# Edits to a minibinder against a fibulin C-terminal Ig-like domain-containing protein

The target is a fibulin C-terminal Ig-like domain-containing protein from Osteoglossocephalai, possibly a single domain of it.

Target sequence: MSRRRCERISCPNFMDCQNSPLRITYYQLSFQTNILIPAQIFRIGPSPAYSGDNIIISITRGNEENYFSTRKLNAFTGAVYLQRQVREPRDFLIDVEMKLLRQGTFTTFLARIYVFITTHSL

Starting binder sequence: QEPPAELIDRRYKEIDGILFLVETFRLGKDFYKVIFTNVKTGLEVRIWTRNLENVFNFMIIPIVQ

In silico complex, binder last:
């Protein structure tokens, strides 16, 4: 696979990624167009998780068309689902916020996630 | 344009029973790229961050292939 065939290997907008606030982390994930709906596409949580941890997960930006939903799987793991069929290759940019209550203190983790839906395996 | 990445760490890590190859690259002062590759499936998560601790303290684990 050439450098061109390894599409999206770089941050899609390098200036945004480089200049983002310190608490924002950019992620790039790729999935196929042929997955069955609804599909759990990724999980998010503290690593490691400790006794007494509790999380709140939400999609705060980029889900205006309701392609995604969230579900809390347990006190320390959330899941994001694709709930609408994507028939053609398409890119999404969503913000997923996780608030972690640990030992009486809230910490907020903000992930900005490029979700690439493609027709190619892998 | 993303500059050439300098590999600064490469190790295996097991997270929730899943074995990952974790490669950490420096892109600039206080700016990093991290790639988690599921060893069994080849599925990747590519990450850009100014705060490496966030990457390792809060995991995003891809599920579908």
């Amino acid at each position: 696979m050439s450098r061109r065939r390894c599409e999206r290997i770089s941050c899609p907008n390098f200036m945004d990624c480089q200049n983002s606030p310190l608490r924002i982390t950019y992620y790039q994930l790729s999935f196929q167009t042929n997955i069955l709906i609804p599909a759990q596409i990724f999980r998010i949580g503290p690593s490691p998780a400790y006794s007494g941890d509790n999380i709140i997960i939400s999609i705060t930006r980029g889900n205006e068309e309701n392609y995604f939903s969230t579900r809390k799987l347990n006190a320390f793991t959330g899941a994001v689902y694709l709930q609408r069929q994507v028939r053609e290759p398409r890119d999404f940019l969503i913000d997923v916020e996780m608030k972690l209550l640990r030992q009486g203190t809230f910490t907020t983790f903000l992930a900005r996630i490029y979700v690439f839906i493609t027709t190619h395996s892998l | 344009q993303e500059p050439p990445a300098e590999l600064i760490d490469r190790r295996y890590k097991e997270i929730d029973g899943i074995l990952f190859l974790v490669e950490t690259f420096r892109l600039g002062k206080d700016f990093y790229k991290v790639i988690f590759t599921n060893v069994k499936t080849g599925l990747e998560v590519r990450i850009w961050t100014r705060n490496l601790e966030n990457v390792f303290n809060f995991m995003i684990i891809p599920i579908v292939q």

All structures and outcomes here come from computational prediction rather than measurement, and real binding may differ.

## 1. p.Glu2Met

In the p.Glu2Met mutant, the binder's predicted hold on the target is essentially unchanged. Glu2, in the binder's N-terminal loop, rests against target Ser10 and Phe14 and hydrogen-bonds to the backbone of Cys11. Methionine keeps no lasting contact, which suggests that these interactions contribute little. Elsewhere, binder Leu43 reaches target Leu122, while binder Ile60 loses target Ile113. The starting design remains the baseline.

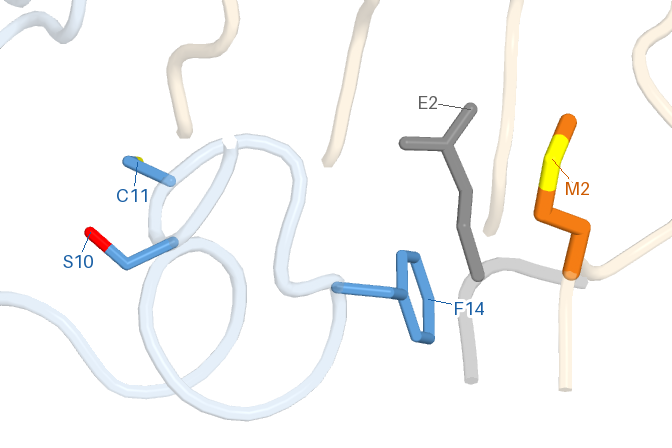
The p.Glu2Met site, with the old side chain in gray, the new one in orange, and target Ser10, Cys11 and Phe14 in blue. Only one of the repeated predictions is pictured each time, with dashes for its possible hydrogen bonds; the text follows the consensus of the predictions, so the two can differ.

## 2. p.Leu43Gln

Under p.Leu43Gln, the interface with the target is predicted to become stronger. Leu43, on the binder's fourth strand, only grazes target Ser30, and glutamine brushes both Ser30 and Phe31. Such light contacts do not clearly explain the gain, although a polar amide may suit this partly exposed margin better than a hydrophobic side chain with little to bury against. Gln43 is carried into the baseline.

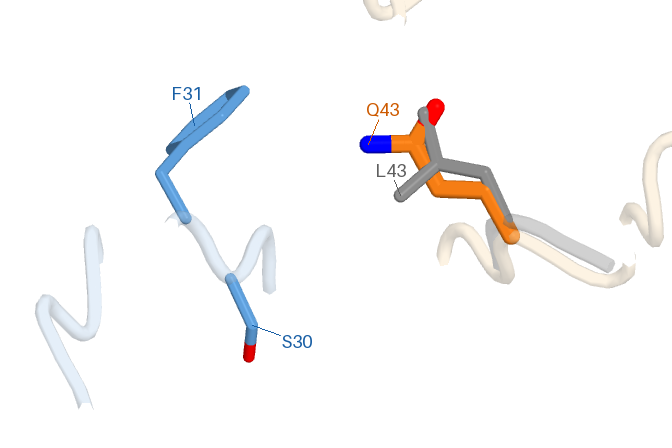
The p.Leu43Gln site with target Ser30 and Phe31.

## 3. p.Met59Leu

The computed verdict on p.Met59Leu is improved binding. In the binder's fifth strand, methionine and leucine both form a backbone hydrogen bond with target Gly45 and lie against Ser47, so the contacts offer no explanation. Leucine has fewer rotatable bonds and may be easier to hold in place along the paired strands. Leu59 joins Gln43 in the baseline.

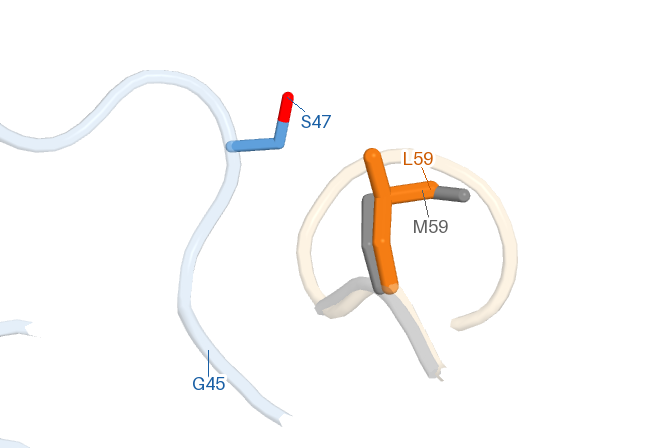
The p.Met59Leu site with target Gly45 and Ser47.

## 4. p.Gly28Arg

The upshot for the p.Gly28Arg mutant is that it is expected to bind about as well as the baseline. Position 28 lies in the binder's second strand, and neither glycine nor arginine engages the target consistently. The added bulk and positive charge apparently find no partner, and the edit is not retained.

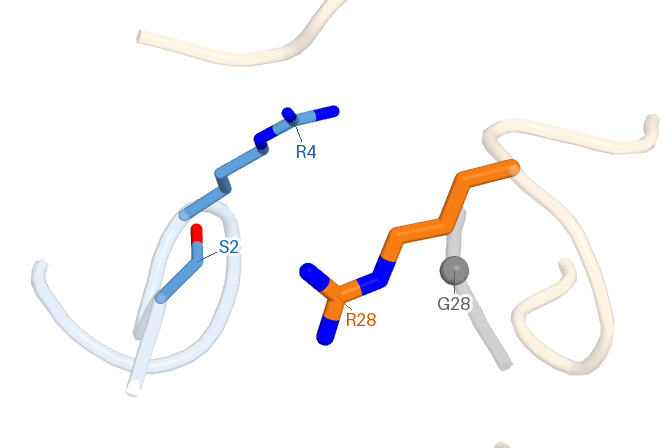
The p.Gly28Arg site with target Ser2 and Arg4.

## 5. p.Ile63Pro

In the p.Ile63Pro mutant, the modelled hold on the target is far weaker. Ile63, in the binder's C-terminal loop, lies along target Gln40, Ile41, Phe42 and Arg43 and makes a backbone hydrogen bond with Ile41. Proline keeps Gln40 and Ile41 and reaches target Phe31, but loses the rest, including the hydrogen bond. Binder Gln65 also releases target Ile35 and the Gln40 backbone, and binder Arg46 no longer rests against target Gln28.

Proline has no amide hydrogen to donate and restricts the backbone, which probably unfastens this end of the binder. Ile63 stays.

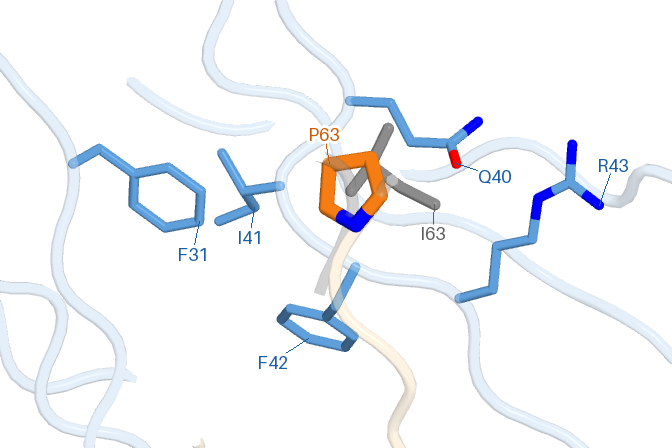
The p.Ile63Pro site with target Phe31, Gln40, Ile41, Phe42 and Arg43.

## 6. p.Arg50Asn

Under p.Arg50Asn, the interface is expected to weaken. Arg50, in the loop after the binder's fourth strand, leans against target Leu22, as does asparagine. The only contact lost is a remote one, between binder Glu2 and target Phe14, so the contacts explain little. A long, positively charged side chain may be better placed than a short, neutral one to approach the backbone carbonyls of this target loop. The baseline keeps Arg50.

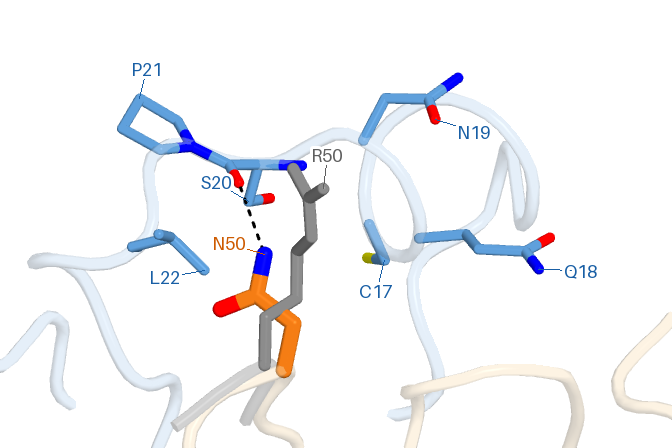
The p.Arg50Asn site with the target segment from Cys17 to Leu22.

## 7. p.Ile60Lys

The predicted verdict on p.Ile60Lys is greatly reduced binding. Ile60, in the binder's fifth strand, sits against a hydrophobic patch formed by target Tyr27, Phe42 and Ile44. With lysine, the binder cannot be placed reliably on the target, so no new contacts can be described. The likely cause is the cost of burying a charge among nonpolar side chains. The edit is discarded.

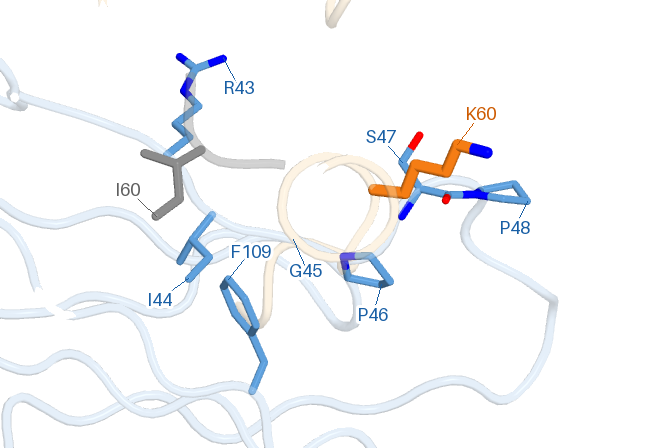
The p.Ile60Lys mutant superimposed on the baseline pose, with target Arg43 to Pro48 and Phe109.

## 8. p.Trp48Tyr

For the p.Trp48Tyr mutant, the result is predicted binding much like that of the baseline. Trp48, in the binder's fourth strand, spreads across target Ser10, Cys11, Tyr26 and Gln28 and forms a backbone hydrogen bond with Tyr26. The smaller tyrosine retains only the Cys11 contact and the backbone bond. An aromatic ring with intact strand pairing may therefore be sufficient here. With no clear gain, Trp48 remains.

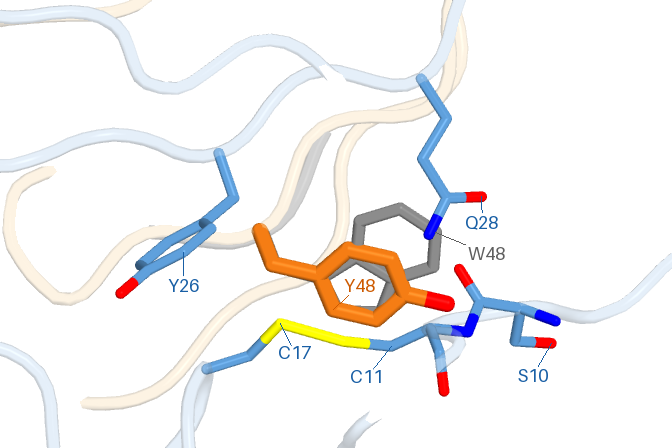
The p.Trp48Tyr site with target Ser10, Cys11, Cys17, Tyr26 and Gln28.

## 9. p.Asn54Asp

In the p.Asn54Asp mutant, the binder's computed hold on the target is stronger. Asn54, in the binder's helix, contacts target Phe109. Aspartate, nearly identical in shape, preserves this contact and adds a salt bridge to target Arg23. Binder Glu53 now forms a salt bridge with Arg23 too, and binder Asn51 settles against it. Binder Arg50 exchanges its packing against target Leu22 for a hydrogen bond to that residue's backbone, while binder Thr49 loses its hydrogen bond to target Thr25.

The new negative charge plausibly draws Arg23 into a cluster of interactions that outweighs these losses. Asp54 enters the baseline alongside Gln43 and Leu59.

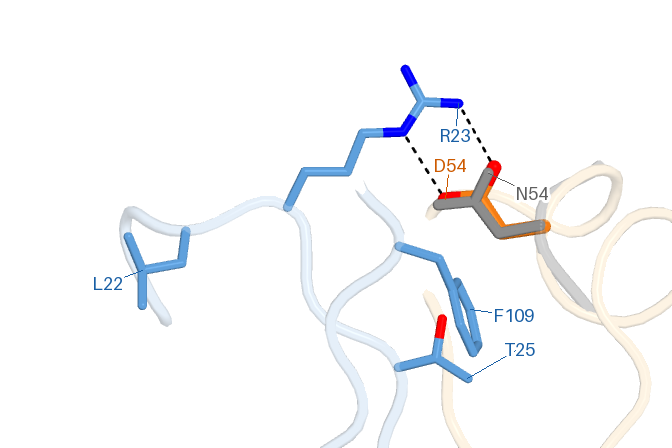
The p.Asn54Asp site with target Leu22, Arg23, Thr25 and Phe109.

## 10. p.Lys33Leu

Under p.Lys33Leu, the modelled interface becomes weaker. Lys33, in the binder's third strand, scarcely reaches target Ile9. Leucine makes fuller contact with it, and a salt bridge appears between binder Glu23 and target Arg4. However, binder Arg50 loses its hydrogen bonds to the backbone of target Ser20 and Leu22. The local hydrophobic gain may not repay this disturbance of the loop contacts, and Lys33 is kept.

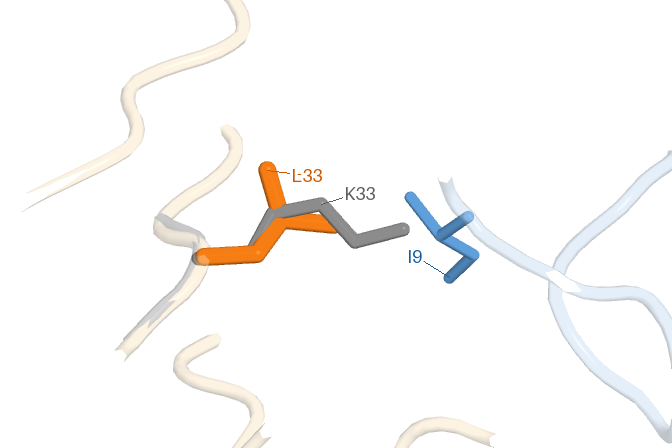
The p.Lys33Leu site with target Ile9.

## 11. p.Glu2Phe

The verdict on p.Glu2Phe is no appreciable change in predicted binding. Phenylalanine at binder position 2 stays against target Phe14 but gives up the glutamate's contact with Ser10 and its hydrogen bond to the Cys11 backbone. Together with the methionine mutant, this suggests that the N-terminal position is tolerant and has little to gain from hydrophobicity. Glu2 remains in the baseline.

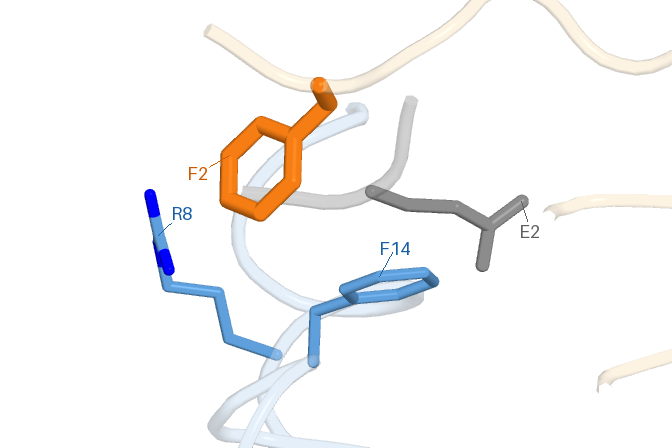
The p.Glu2Phe site with target Arg8 and Phe14, the baseline binder being superimposed on the mutant's pose.

## 12. p.Arg50Lys

The p.Arg50Lys mutant turns out to bind about equally well in the prediction. In the current baseline, binder Arg50 hydrogen-bonds to the backbone of target Gln18, Ser20 and Leu22, whereas lysine reaches only Ser20. Since asparagine fared worse in an earlier baseline, length and positive charge may matter more than the full hydrogen-bond network. Arg50 is retained.

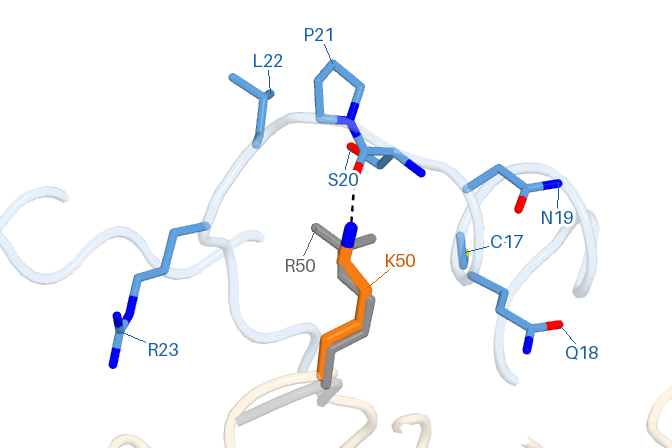
The p.Arg50Lys site with the target segment from Cys17 to Arg23.

## 13. p.Pro62Ala

In the p.Pro62Ala mutant, the expected hold on the target is much weaker. Pro62, in the binder's fifth strand, only skims target Ile41 and Phe42, and alanine sits more closely against both. Binder Leu59 gains contact with target Tyr27 and Phe42 but loses its backbone hydrogen bond with Gly45. A salt bridge forms between binder Asp16 and target Arg43, while binder Arg50 loses its bond to the target Leu22 backbone and binder Asn51 leaves target Arg23.

Proline probably serves a structural role, shaping the strand so that it pairs properly with the target. The baseline keeps Pro62.

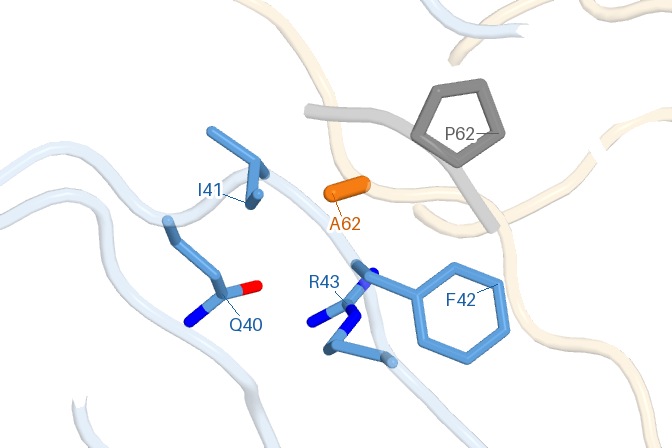
The p.Pro62Ala site with target Gln40, Ile41, Phe42 and Arg43.

## 14. p.Val55Asn

Under p.Val55Asn, the interface is predicted to weaken sharply. Val55, in the binder's helix, lightly touches target Thr25 and Tyr27. Asparagine makes no persistent contact, and the binder shifts on the target. Binder Arg50 loses its bond to the target Leu22 backbone, while binder Asn51 and Asp54 slip off target Arg23 and Phe109, respectively. New contacts from binder Thr49, Phe56 and Ile63 to target Thr25, Phe109 and Phe31, respectively, do not compensate.

The small hydrophobic valine may seat the helix in a way that a polar amide cannot. Val55 stays.

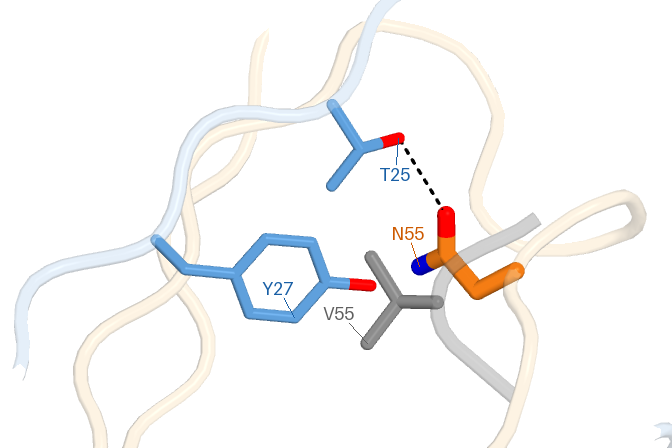
The p.Val55Asn site with target Thr25 and Tyr27.

## 15. p.Glu44Met

The modelled verdict on p.Glu44Met is essentially unchanged binding. Position 44, in the binder's fourth strand, has only marginal contact with target Gln28, whether it holds glutamate or methionine. The negative charge appears dispensable, and a nonpolar replacement finds little to cover. The edit is not carried forward.

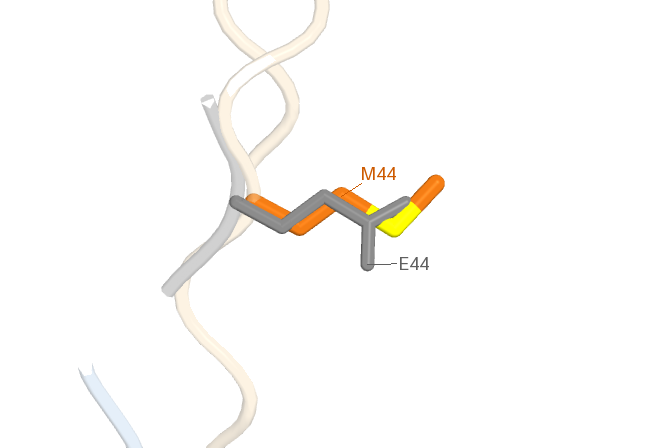
The p.Glu44Met site, with no target residue near enough to be shown.

## 16. p.Glu44Lys

For the p.Glu44Lys mutant, the prediction is binding on a par with the baseline. Lysine, like glutamate, merely grazes target Gln28. Acidic, nonpolar and basic side chains all perform similarly at this binder position, suggesting that it points largely away from the interface. Glu44 remains.

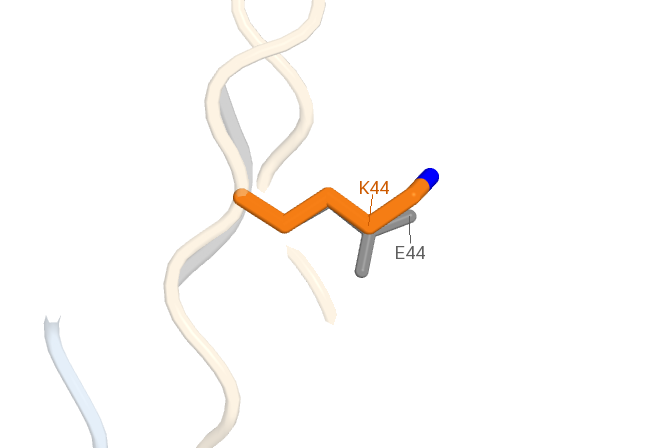
The p.Glu44Lys site, again with no target residue near enough to be shown.

## 17. p.Phe58Met

In the p.Phe58Met mutant, the binder's computed hold on the target is about the same. Phe58, in the binder's fifth strand, lies against target Met98 and Phe109. Methionine keeps both and also reaches target Ile44. Elsewhere, binder Thr49 regains its hydrogen bond to target Thr25, and binder Val64 contacts target Phe31 and Ile35 as binder Gln65 loses Ile35. This patch seems to accept hydrophobic bulk with or without an aromatic ring. The baseline keeps Phe58.

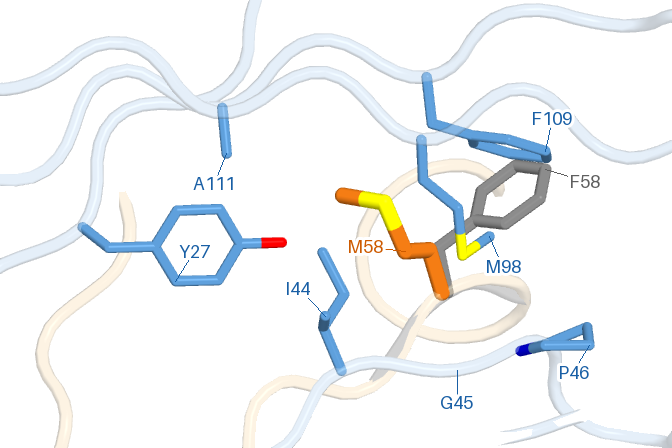
The p.Phe58Met site with target residues including Ile44, Met98 and Phe109.

## Final design

The best design overall is p.Leu43Gln/p.Asn54Asp/p.Met59Leu. It is predicted to bind far better than the starting design, and its interface is modelled with confidence. In this complex, binder Gln43 hydrogen-bonds to the backbone of target Ser30, which may account for its earlier benefit.

Final binder sequence: QEPPAELIDRRYKEIDGILFLVETFRLGKDFYKVIFTNVKTGQEVRIWTRNLEDVFNFLIIPIVQ

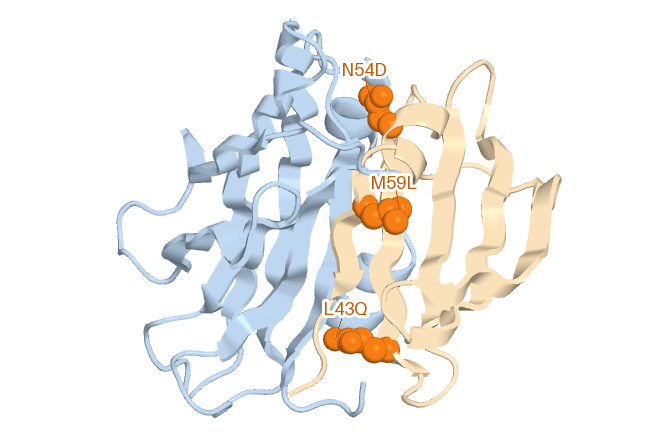
The whole final complex, with the target in pale blue, the binder in pale orange and the side chains that differ from the start as orange spheres.

## What the target wants from a binder

The predictions favor a binder that pairs its backbone with two target strands. Binder Arg46 and Trp48 pair with target Gln28 and Tyr26, while binder Asn57, Leu59, Ile61 and Ile63 pair with target Ser47, Gly45, Arg43 and Ile41. This arrangement does best with Pro62 preserved, proline kept out of position 63, and leucine rather than methionine at 59.

Hydrophobic side chains are favored at binder position 60, against target Tyr27, Phe42 and Ile44, and at position 55 in the helix. Phenylalanine or methionine serves at 58, against target Met98 and Phe109, and tryptophan or tyrosine at 48. The preferred polar features are aspartate at 54 for target Arg23, a long basic residue at 50 for the target loop around Ser20, and glutamine at 43 beside target Ser30.

Binder positions 2, 28 and 44 tolerate the edits tested but gain nothing. The predictions argue against a charge at 60, a polar residue at 55, a short neutral one at 50, and leucine in place of Lys33. They also caution against judging a residue by its direct contacts alone, since Val55 and Pro62 hardly meet the target yet are very costly to replace.